Changing an antibody Fv against a bacterial DUF982 domain-containing protein

The target, a DUF982 domain-containing protein: MPWGVEDAVKHTHKATTPALQALWVKVANTCLAHTGDEGRAIREANAVVARQVEHPHHIPPEQG

The starting Fv, numbered sequentially along each chain: VH: QVQLQQWGAGLLKPSETLSLTCAVYGGSLSNHFWSWIRQPPGKGLEWIGEIFQRGITKYNPSLKSRVTMSVDTSKNQFSLKVSSVTAADTAVYFCARLFVVNGESPVWGKGTTVTVSS VL: QSVLTQPPSASGTPGQRVSISCSGSSSYIEDSDVWWYQQLPGTAPKLLIFDNNKRPSGVPDRFSGSKSGTSASLAISGLRSEDEADYYCAADDGITGDFVFGTGTKVTVL

The two are predicted to dock like this:
């Protein structure tokens, strides 16, 4: 079922702050809901967090 | 500068539990993954596992049933236990911070030689 | 457990370029980032390359990393005698998050 904050740190070494963990969770669960593909959801969440770490002045707003 | 000091018993008999401790100086445990790695004599590096914050752990699947890691935040230390050791667990054991996070560099302990008698 | 395979050895003369390959499944190499560690004789390893191709402060630019498909490579240009060491790639599985070191490559400077 949906992933939580602990799953973020189990799937990437880059989600080290609460904000990055929340971003991972949002992306992973959104992608899972849209695609049903756990592997793709994890890969997308890892990639989004990695990009955010590289460009740290931007945390995407919570999706409404 | 972050520095790691590690210690524990270096000579064990088969079936005993390996117990190692790593102290972190000059930095906080928070927001980092802390790892144990081992290297049998003449062989390559083997990741044992990692711990994040107060107890989110991940272990090498081949060792998972025998490994426990923990953190003591009051002492700024993290620890490794490997139960039911055999001669195959003979190795140099390193504690480390393996990854670059927020510009902070990796750091490794000097290693602890553990020998399991046959 | 998945394996990151490296050649067991590589060699060159001073000034040459030496490359070390690291091959693995797509979940380790294609879908994740690759790290490279150097281990000088009798010492703990140190990080040379992170996130496929980035160098930490203090690592000379003659060390470079690259990744393509299911293979990653560390290149040492301008080989020097002090580069004689063991080199390990490492990656996590992009799905399970399991971390692994490669099999290791001993570089000899002739």

All structures and outcomes here are computed predictions, and none has been tested by experiment.

Q: After heavy N31E, is the binder predicted to attach better than the starting design?

A: Yes, and this variant becomes the incumbent, the design on which further changes are made. Heavy N31, in CDR-H1, only grazes target T16, whereas glutamate rests against both T16 and T17. The longer side chain probably helps by reaching farther along this target loop.

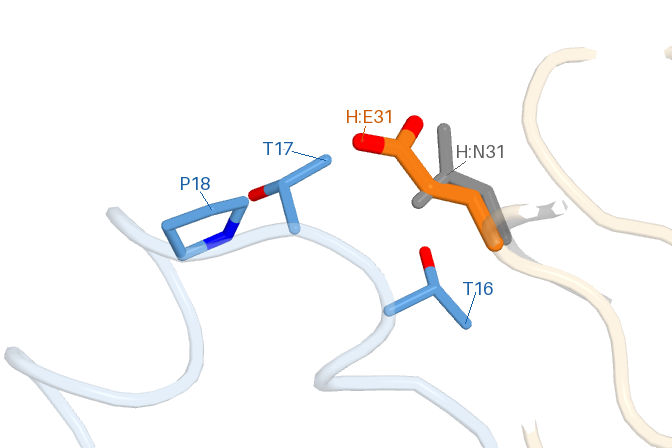
Heavy N31E beside target T16, T17 and P18, with the old side chain gray, the new one orange and target residues blue. These views use one predicted model apiece and draw its polar contacts as dashes; the text goes by what most predictions agree on, which may be fewer bonds.

Q: Is a variant with heavy I56L, heavy V101P and light D92A worth synthesizing for tighter binding?

A: No, it is predicted to bind worse than the incumbent. In CDR-H2, leucine keeps the isoleucine's contact with target E6 but loses V9 and K10. In CDR-H3, proline gives up the valine's contact with target T16, and in CDR-L3, alanine cannot make the aspartate's hydrogen bond to target H13. Any of these losses could be responsible.

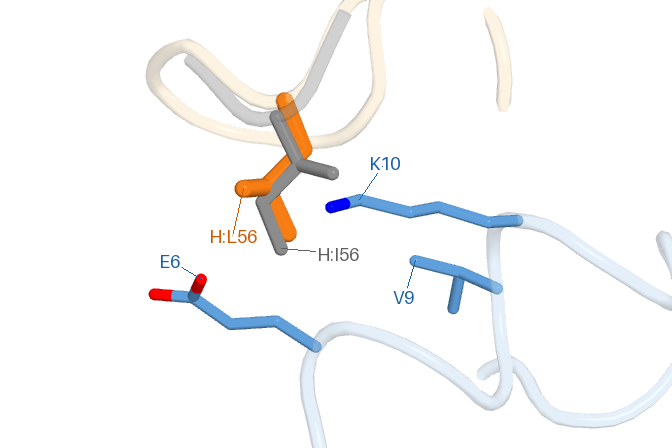
Heavy I56L beside target E6, V9 and K10.

Q: Is the predicted effect of heavy V101H on affinity positive, negative or null?

A: Negative, so valine stays. Both side chains lie against target T16, and the contacts do not explain the decline. A compact, nonpolar group may simply suit this CDR-H3 site better than a larger, polar ring.

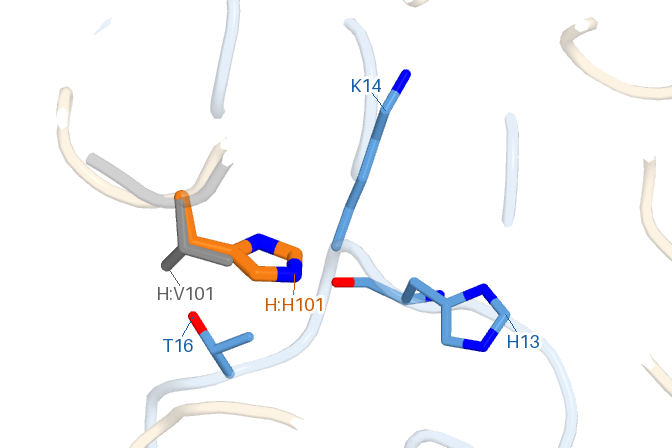
Heavy V101H near target H13, K14 and T16.

Q: Does light G94D make the modelled binder attach better?

A: No, it attaches about as before, and glycine is kept. This CDR-L3 glycine brushes target I42 and N46. Aspartate lies against target R43 and forms a salt bridge with it, while its backbone hydrogen-bonds to target N46. The cost of stripping water from the charges, or of losing glycine's flexibility, may cancel what these contacts offer.

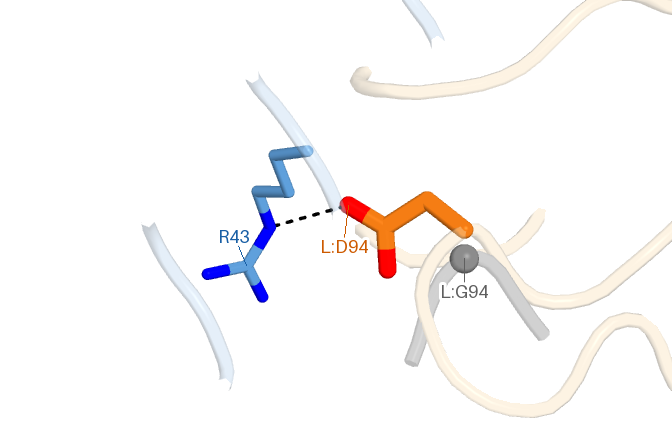
Light G94D beside target R43.

Q: If the goal is tighter binding, is light I95W worth making?

A: No, weaker binding is expected, and the incumbent stands. Tryptophan keeps this CDR-L3 position's backbone hydrogen bond to target H11 and its contact with target G39, and light D92 gains close contact with target H13. The contacts therefore leave the loss unexplained, though the bulky ring may fit awkwardly against the target helix.

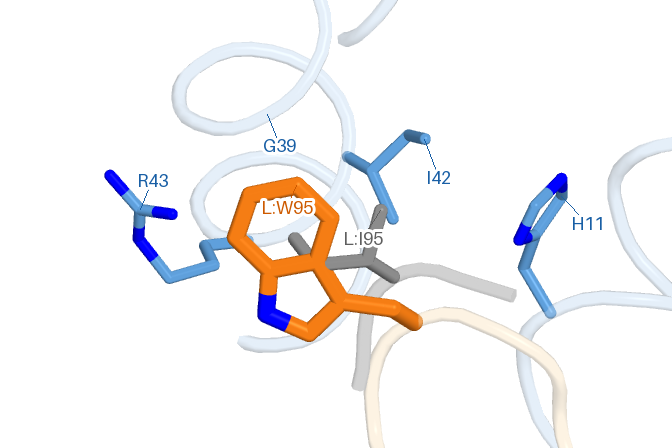
Light I95W among target H11, G39, I42 and R43.

Q: Does heavy I56T have a positive, negative or null effect on computed affinity?

A: Null, so the variant is not adopted. The smaller threonine loses the isoleucine's contact with target E6 but still meets V9 and K10. Both side chains branch at the beta carbon, which may preserve the useful part of the fit against this helix.

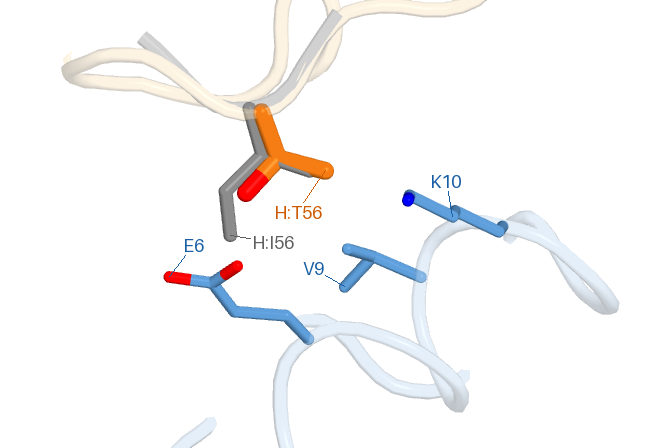
Heavy I56T beside target E6, V9 and K10.

Q: With light D31W, is the binder expected to hold the target better?

A: No, about as well as before, and aspartate stays. Either residue at this CDR-L1 position leans on target R43. Since a small acid and a large aromatic ring fare alike, the contact seems to depend little on charge or size.

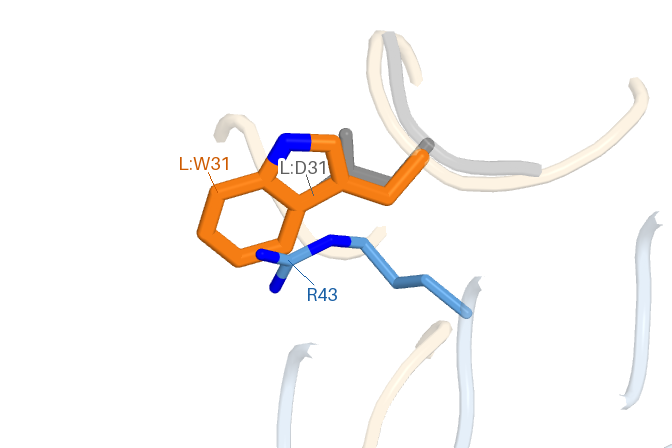
Light D31W beside target R43.

Q: Would heavy F52L with light D51E and light T96S be worth synthesizing as a tighter binder?

A: No, predicted binding is far worse. In the incumbent, heavy F52 in CDR-H2 covers target V9 and T16. Light D51 in CDR-L2 forms a salt bridge with target K14 while lying near the like charge of target E54, and light T96 in CDR-L3 skims target K10 and H11. The variant cannot be placed reliably on the target, so its contacts are unknown. Losing the ring or lengthening the acid could each do harm, but the changes cannot be separated here.

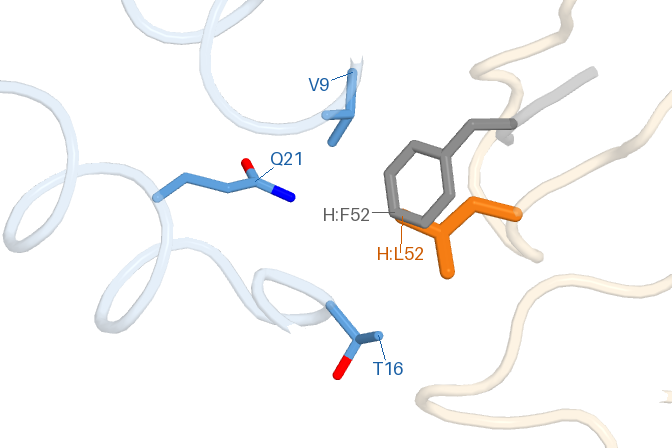
Heavy F52L with target V9, T16 and Q21.

Q: Is the effect of heavy I56V on modelled affinity positive, negative or null?

A: Null, and the incumbent is unchanged. Valine is one carbon smaller than isoleucine, with the same beta branch, and it still touches target E6, V9 and K10. The extra carbon appears to add little.

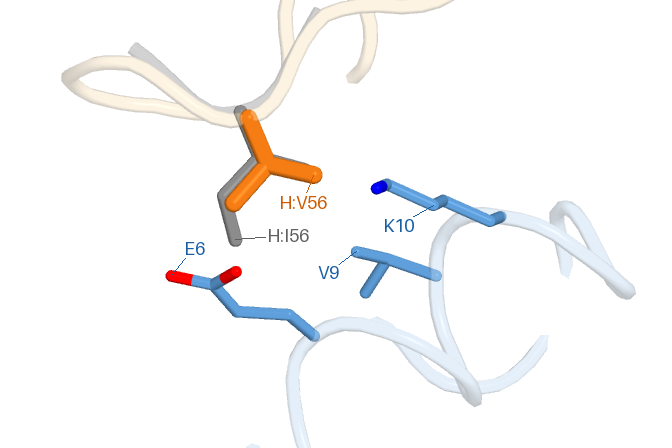
Heavy I56V beside target E6, V9 and K10.

Q: After heavy F99Y, is the binder predicted to attach better?

A: No, it attaches less well, so phenylalanine stays. This CDR-H3 ring sits against target H13 in both designs, and tyrosine adds a hydrogen bond to it. Elsewhere, however, the salt bridge between light D51 and target K14 disappears. Accommodating the hydroxyl may shift the target loop and cost more than the new bond returns.

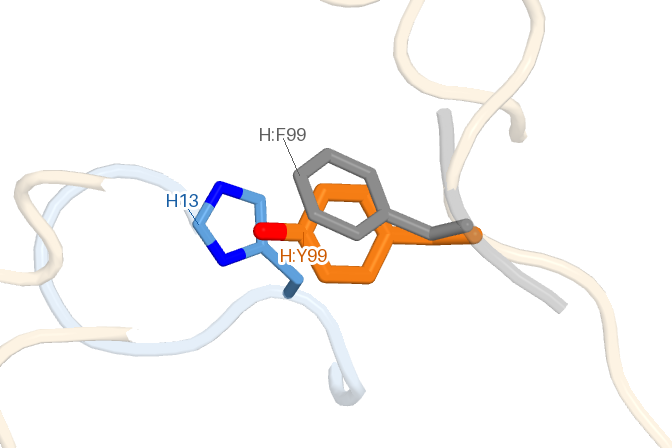
Heavy F99Y beside target H13.

Q: Is heavy F52T worth synthesizing for a stronger hold on the target?

A: No, it is expected to bind worse and is set aside. Phenylalanine spans target V9 and T16, while threonine scarcely reaches V9. Heavy E31 also loses its contact with target T16, although light I95 gains one with target R43. The broad ring probably fills a space between target helix and loop that a small side chain leaves open.

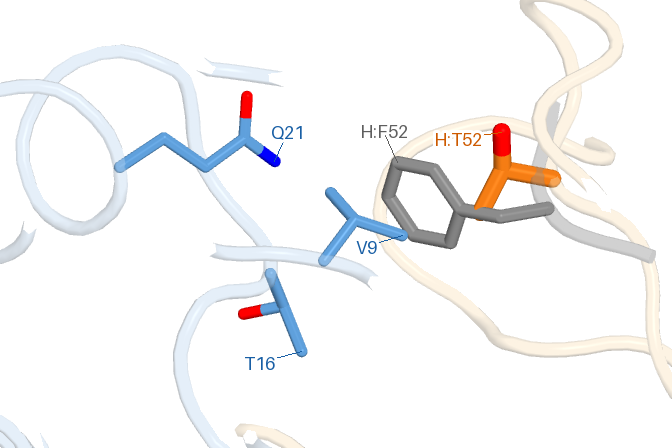
Heavy F52T with target V9, T16 and Q21.

Q: Is light G97A positive, negative or null for predicted affinity?

A: Positive, and the variant becomes the incumbent. This CDR-L3 glycine has only a glancing contact with target K10, whereas alanine settles against target H11. Light D92 also gains packing against target H13, and light I95 against target I42 and R43. The methyl group may both fill a small gap and steady the loop so that its neighbours fit better.

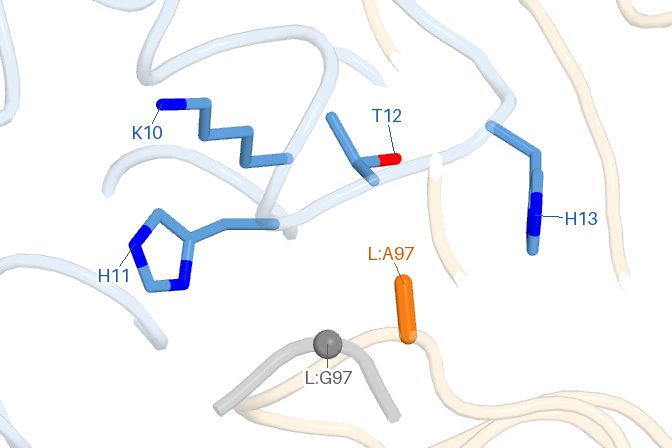
Light G97A near target K10, H11, T12 and H13.

Q: Do heavy I56T, heavy E104N and light D98L together make the modelled binder attach better?

A: Yes, and all three pass into the new incumbent. Heavy T56 again keeps target V9 and K10 and lets go of E6. Heavy position 104 in CDR-H3 and light position 98 in CDR-L3 have no lasting contact with the target before or after, so contacts do not account for the gain. Removing two negative charges might alter loop shape or overall electrostatics. Heavy I56T alone is neutral in an earlier incumbent, but no single change can be credited.

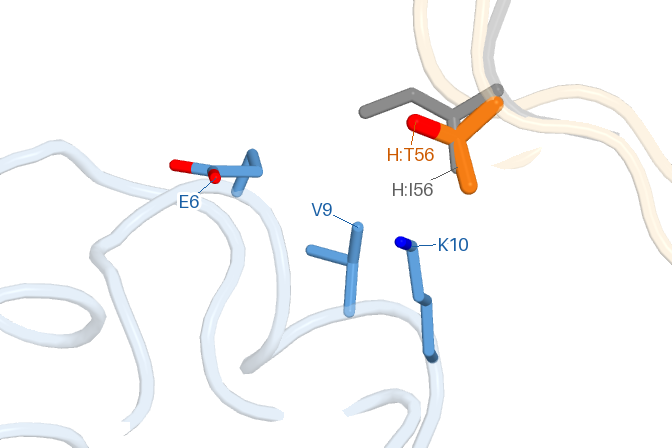
Heavy I56T with target E6, V9 and K10.

Q: Is the combination of heavy F33L, heavy F99D and light A97S worth making for tighter binding?

A: No, computed binding is far worse, and no trustworthy arrangement of the complex emerges. In the incumbent, heavy F33 in CDR-H1 lies against target V9, H13 and T16, heavy F99 against target H13, and light A97 against target H11. Taking both rings from around target H13 plausibly dismantles its pocket, though the share of each change, serine included, is unknown.

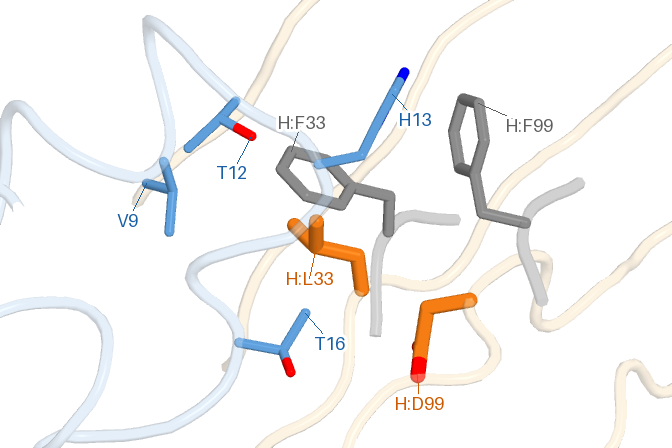
Heavy F33L and heavy F99D with target V9, T12, H13 and T16.

Q: Is the expected effect of light A97G on affinity positive, negative or null?

A: Negative, so alanine stays. Returning to glycine trades a firm contact with target H11 for faint ones with target K10, H11 and H13. Heavy K58 gains packing against target K10, apparently too little to compensate. The preference for the methyl group thus holds in a second background.

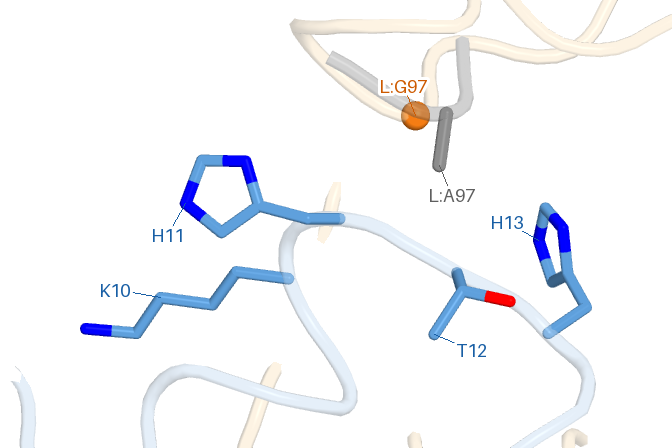
Light A97G near target K10, H11, T12 and H13.

Q: Does light D31Q improve predicted attachment?

A: No, it is about as before, and the incumbent remains. Glutamine rests on target R43 as aspartate does. Together with the tryptophan variant, this suggests that a negative charge is not needed here, despite the neighbouring arginine.

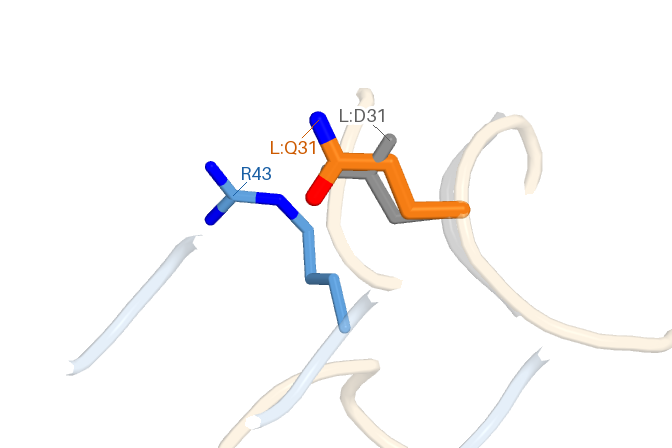
Light D31Q beside target R43.

Q: Is light G94E worth synthesizing if tighter binding is the aim?

A: Probably not, as modelled binding looks unchanged, and glycine is kept. In this incumbent the glycine backbone already hydrogen-bonds to target N46. Glutamate retains that bond and adds contact with target R43. As with aspartate, reaching the arginine brings no clear benefit, perhaps because water serves these charged groups equally well.

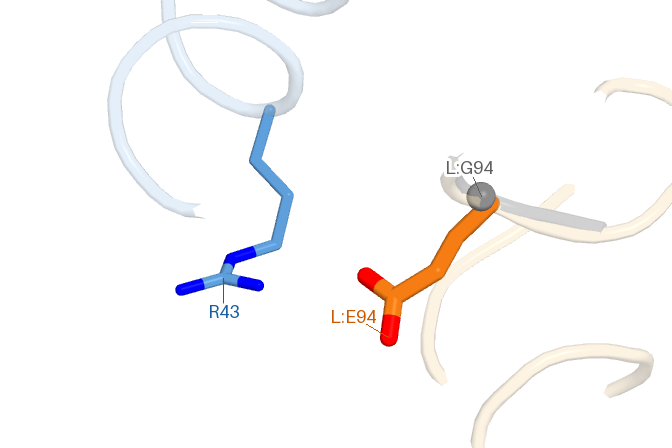
Light G94E beside target R43.

Q: Is the joint effect of heavy E31N, heavy F33H and heavy F99H on predicted affinity positive, negative or null?

A: Strongly negative, and the variant is dropped. Heavy N31 touches target T16 but loses T17. Heavy H33 keeps target H13 and hydrogen-bonds to the backbone of target V9, yet gives up the phenylalanine's packing against target V9 and T16. Heavy H99 still meets target H13. Smaller, polar rings probably replace the hydrophobic surface poorly, and undoing the favorable heavy N31E may add to the loss.

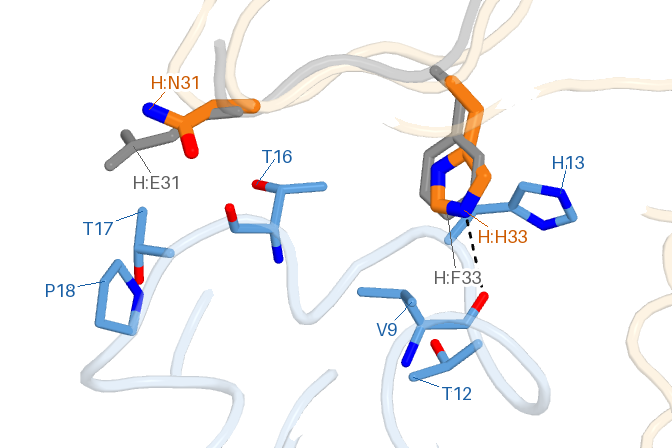
Heavy F33H and heavy E31N with target V9, T12, H13, T16, T17 and P18.

The best design overall carries heavy N31E, I56T and E104N with light G97A and D98L. It is predicted to bind far better than the start, with a confidently modelled interface.

Its sequence: VH: QVQLQQWGAGLLKPSETLSLTCAVYGGSLSEHFWSWIRQPPGKGLEWIGEIFQRGTTKYNPSLKSRVTMSVDTSKNQFSLKVSSVTAADTAVYFCARLFVVNGNSPVWGKGTTVTVSS VL: QSVLTQPPSASGTPGQRVSISCSGSSSYIEDSDVWWYQQLPGTAPKLLIFDNNKRPSGVPDRFSGSKSGTSASLAISGLRSEDEADYYCAADDGITALFVFGTGTKVTVL

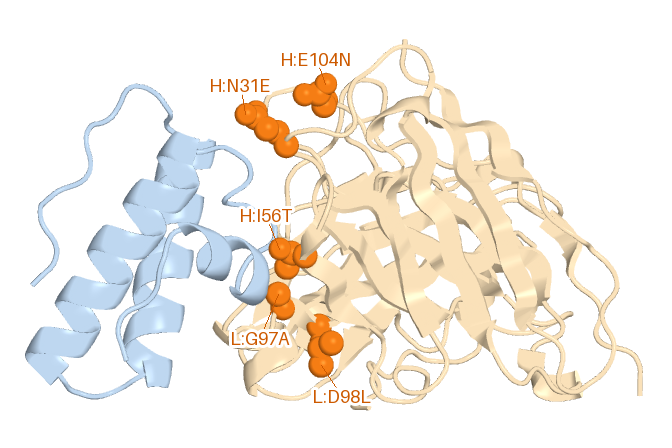
The whole final complex, with the target pale blue, the binder pale orange and side chains that differ from the start as orange spheres.

The predictions favor a binder that surrounds target H13 and the nearby V9 and T16 with hydrophobic side chains: phenylalanine at heavy 33, 52 and 99, and a compact valine at heavy 101. Single changes support the last three, while heavy F33 is varied only in combinations. Light F99 also lies against target H13, and heavy E50 and light D92 hydrogen-bond to it. Around this core, the final model pairs light D33 and D51 with target K14, light K54 with target E54, and heavy K58 with the backbone of target K10.

The predictions also favor glutamate at heavy 31 to reach target T16 and T17, alanine at light 97 against target H11, and isoleucine at light 95 against the helix bearing target G39, I42 and R43. Heavy 56 accepts isoleucine, valine or threonine, all beta-branched and all touching target V9 and K10. Uncharged heavy N104 and light L98 are favored as a set with heavy T56.

They offer no clear reward for the side chains tried beside target R43 at light 31 and 94. They count against shrinking the core phenylalanines or making them more polar, and against histidine at heavy 101, tryptophan at light 95 and glycine at light 97.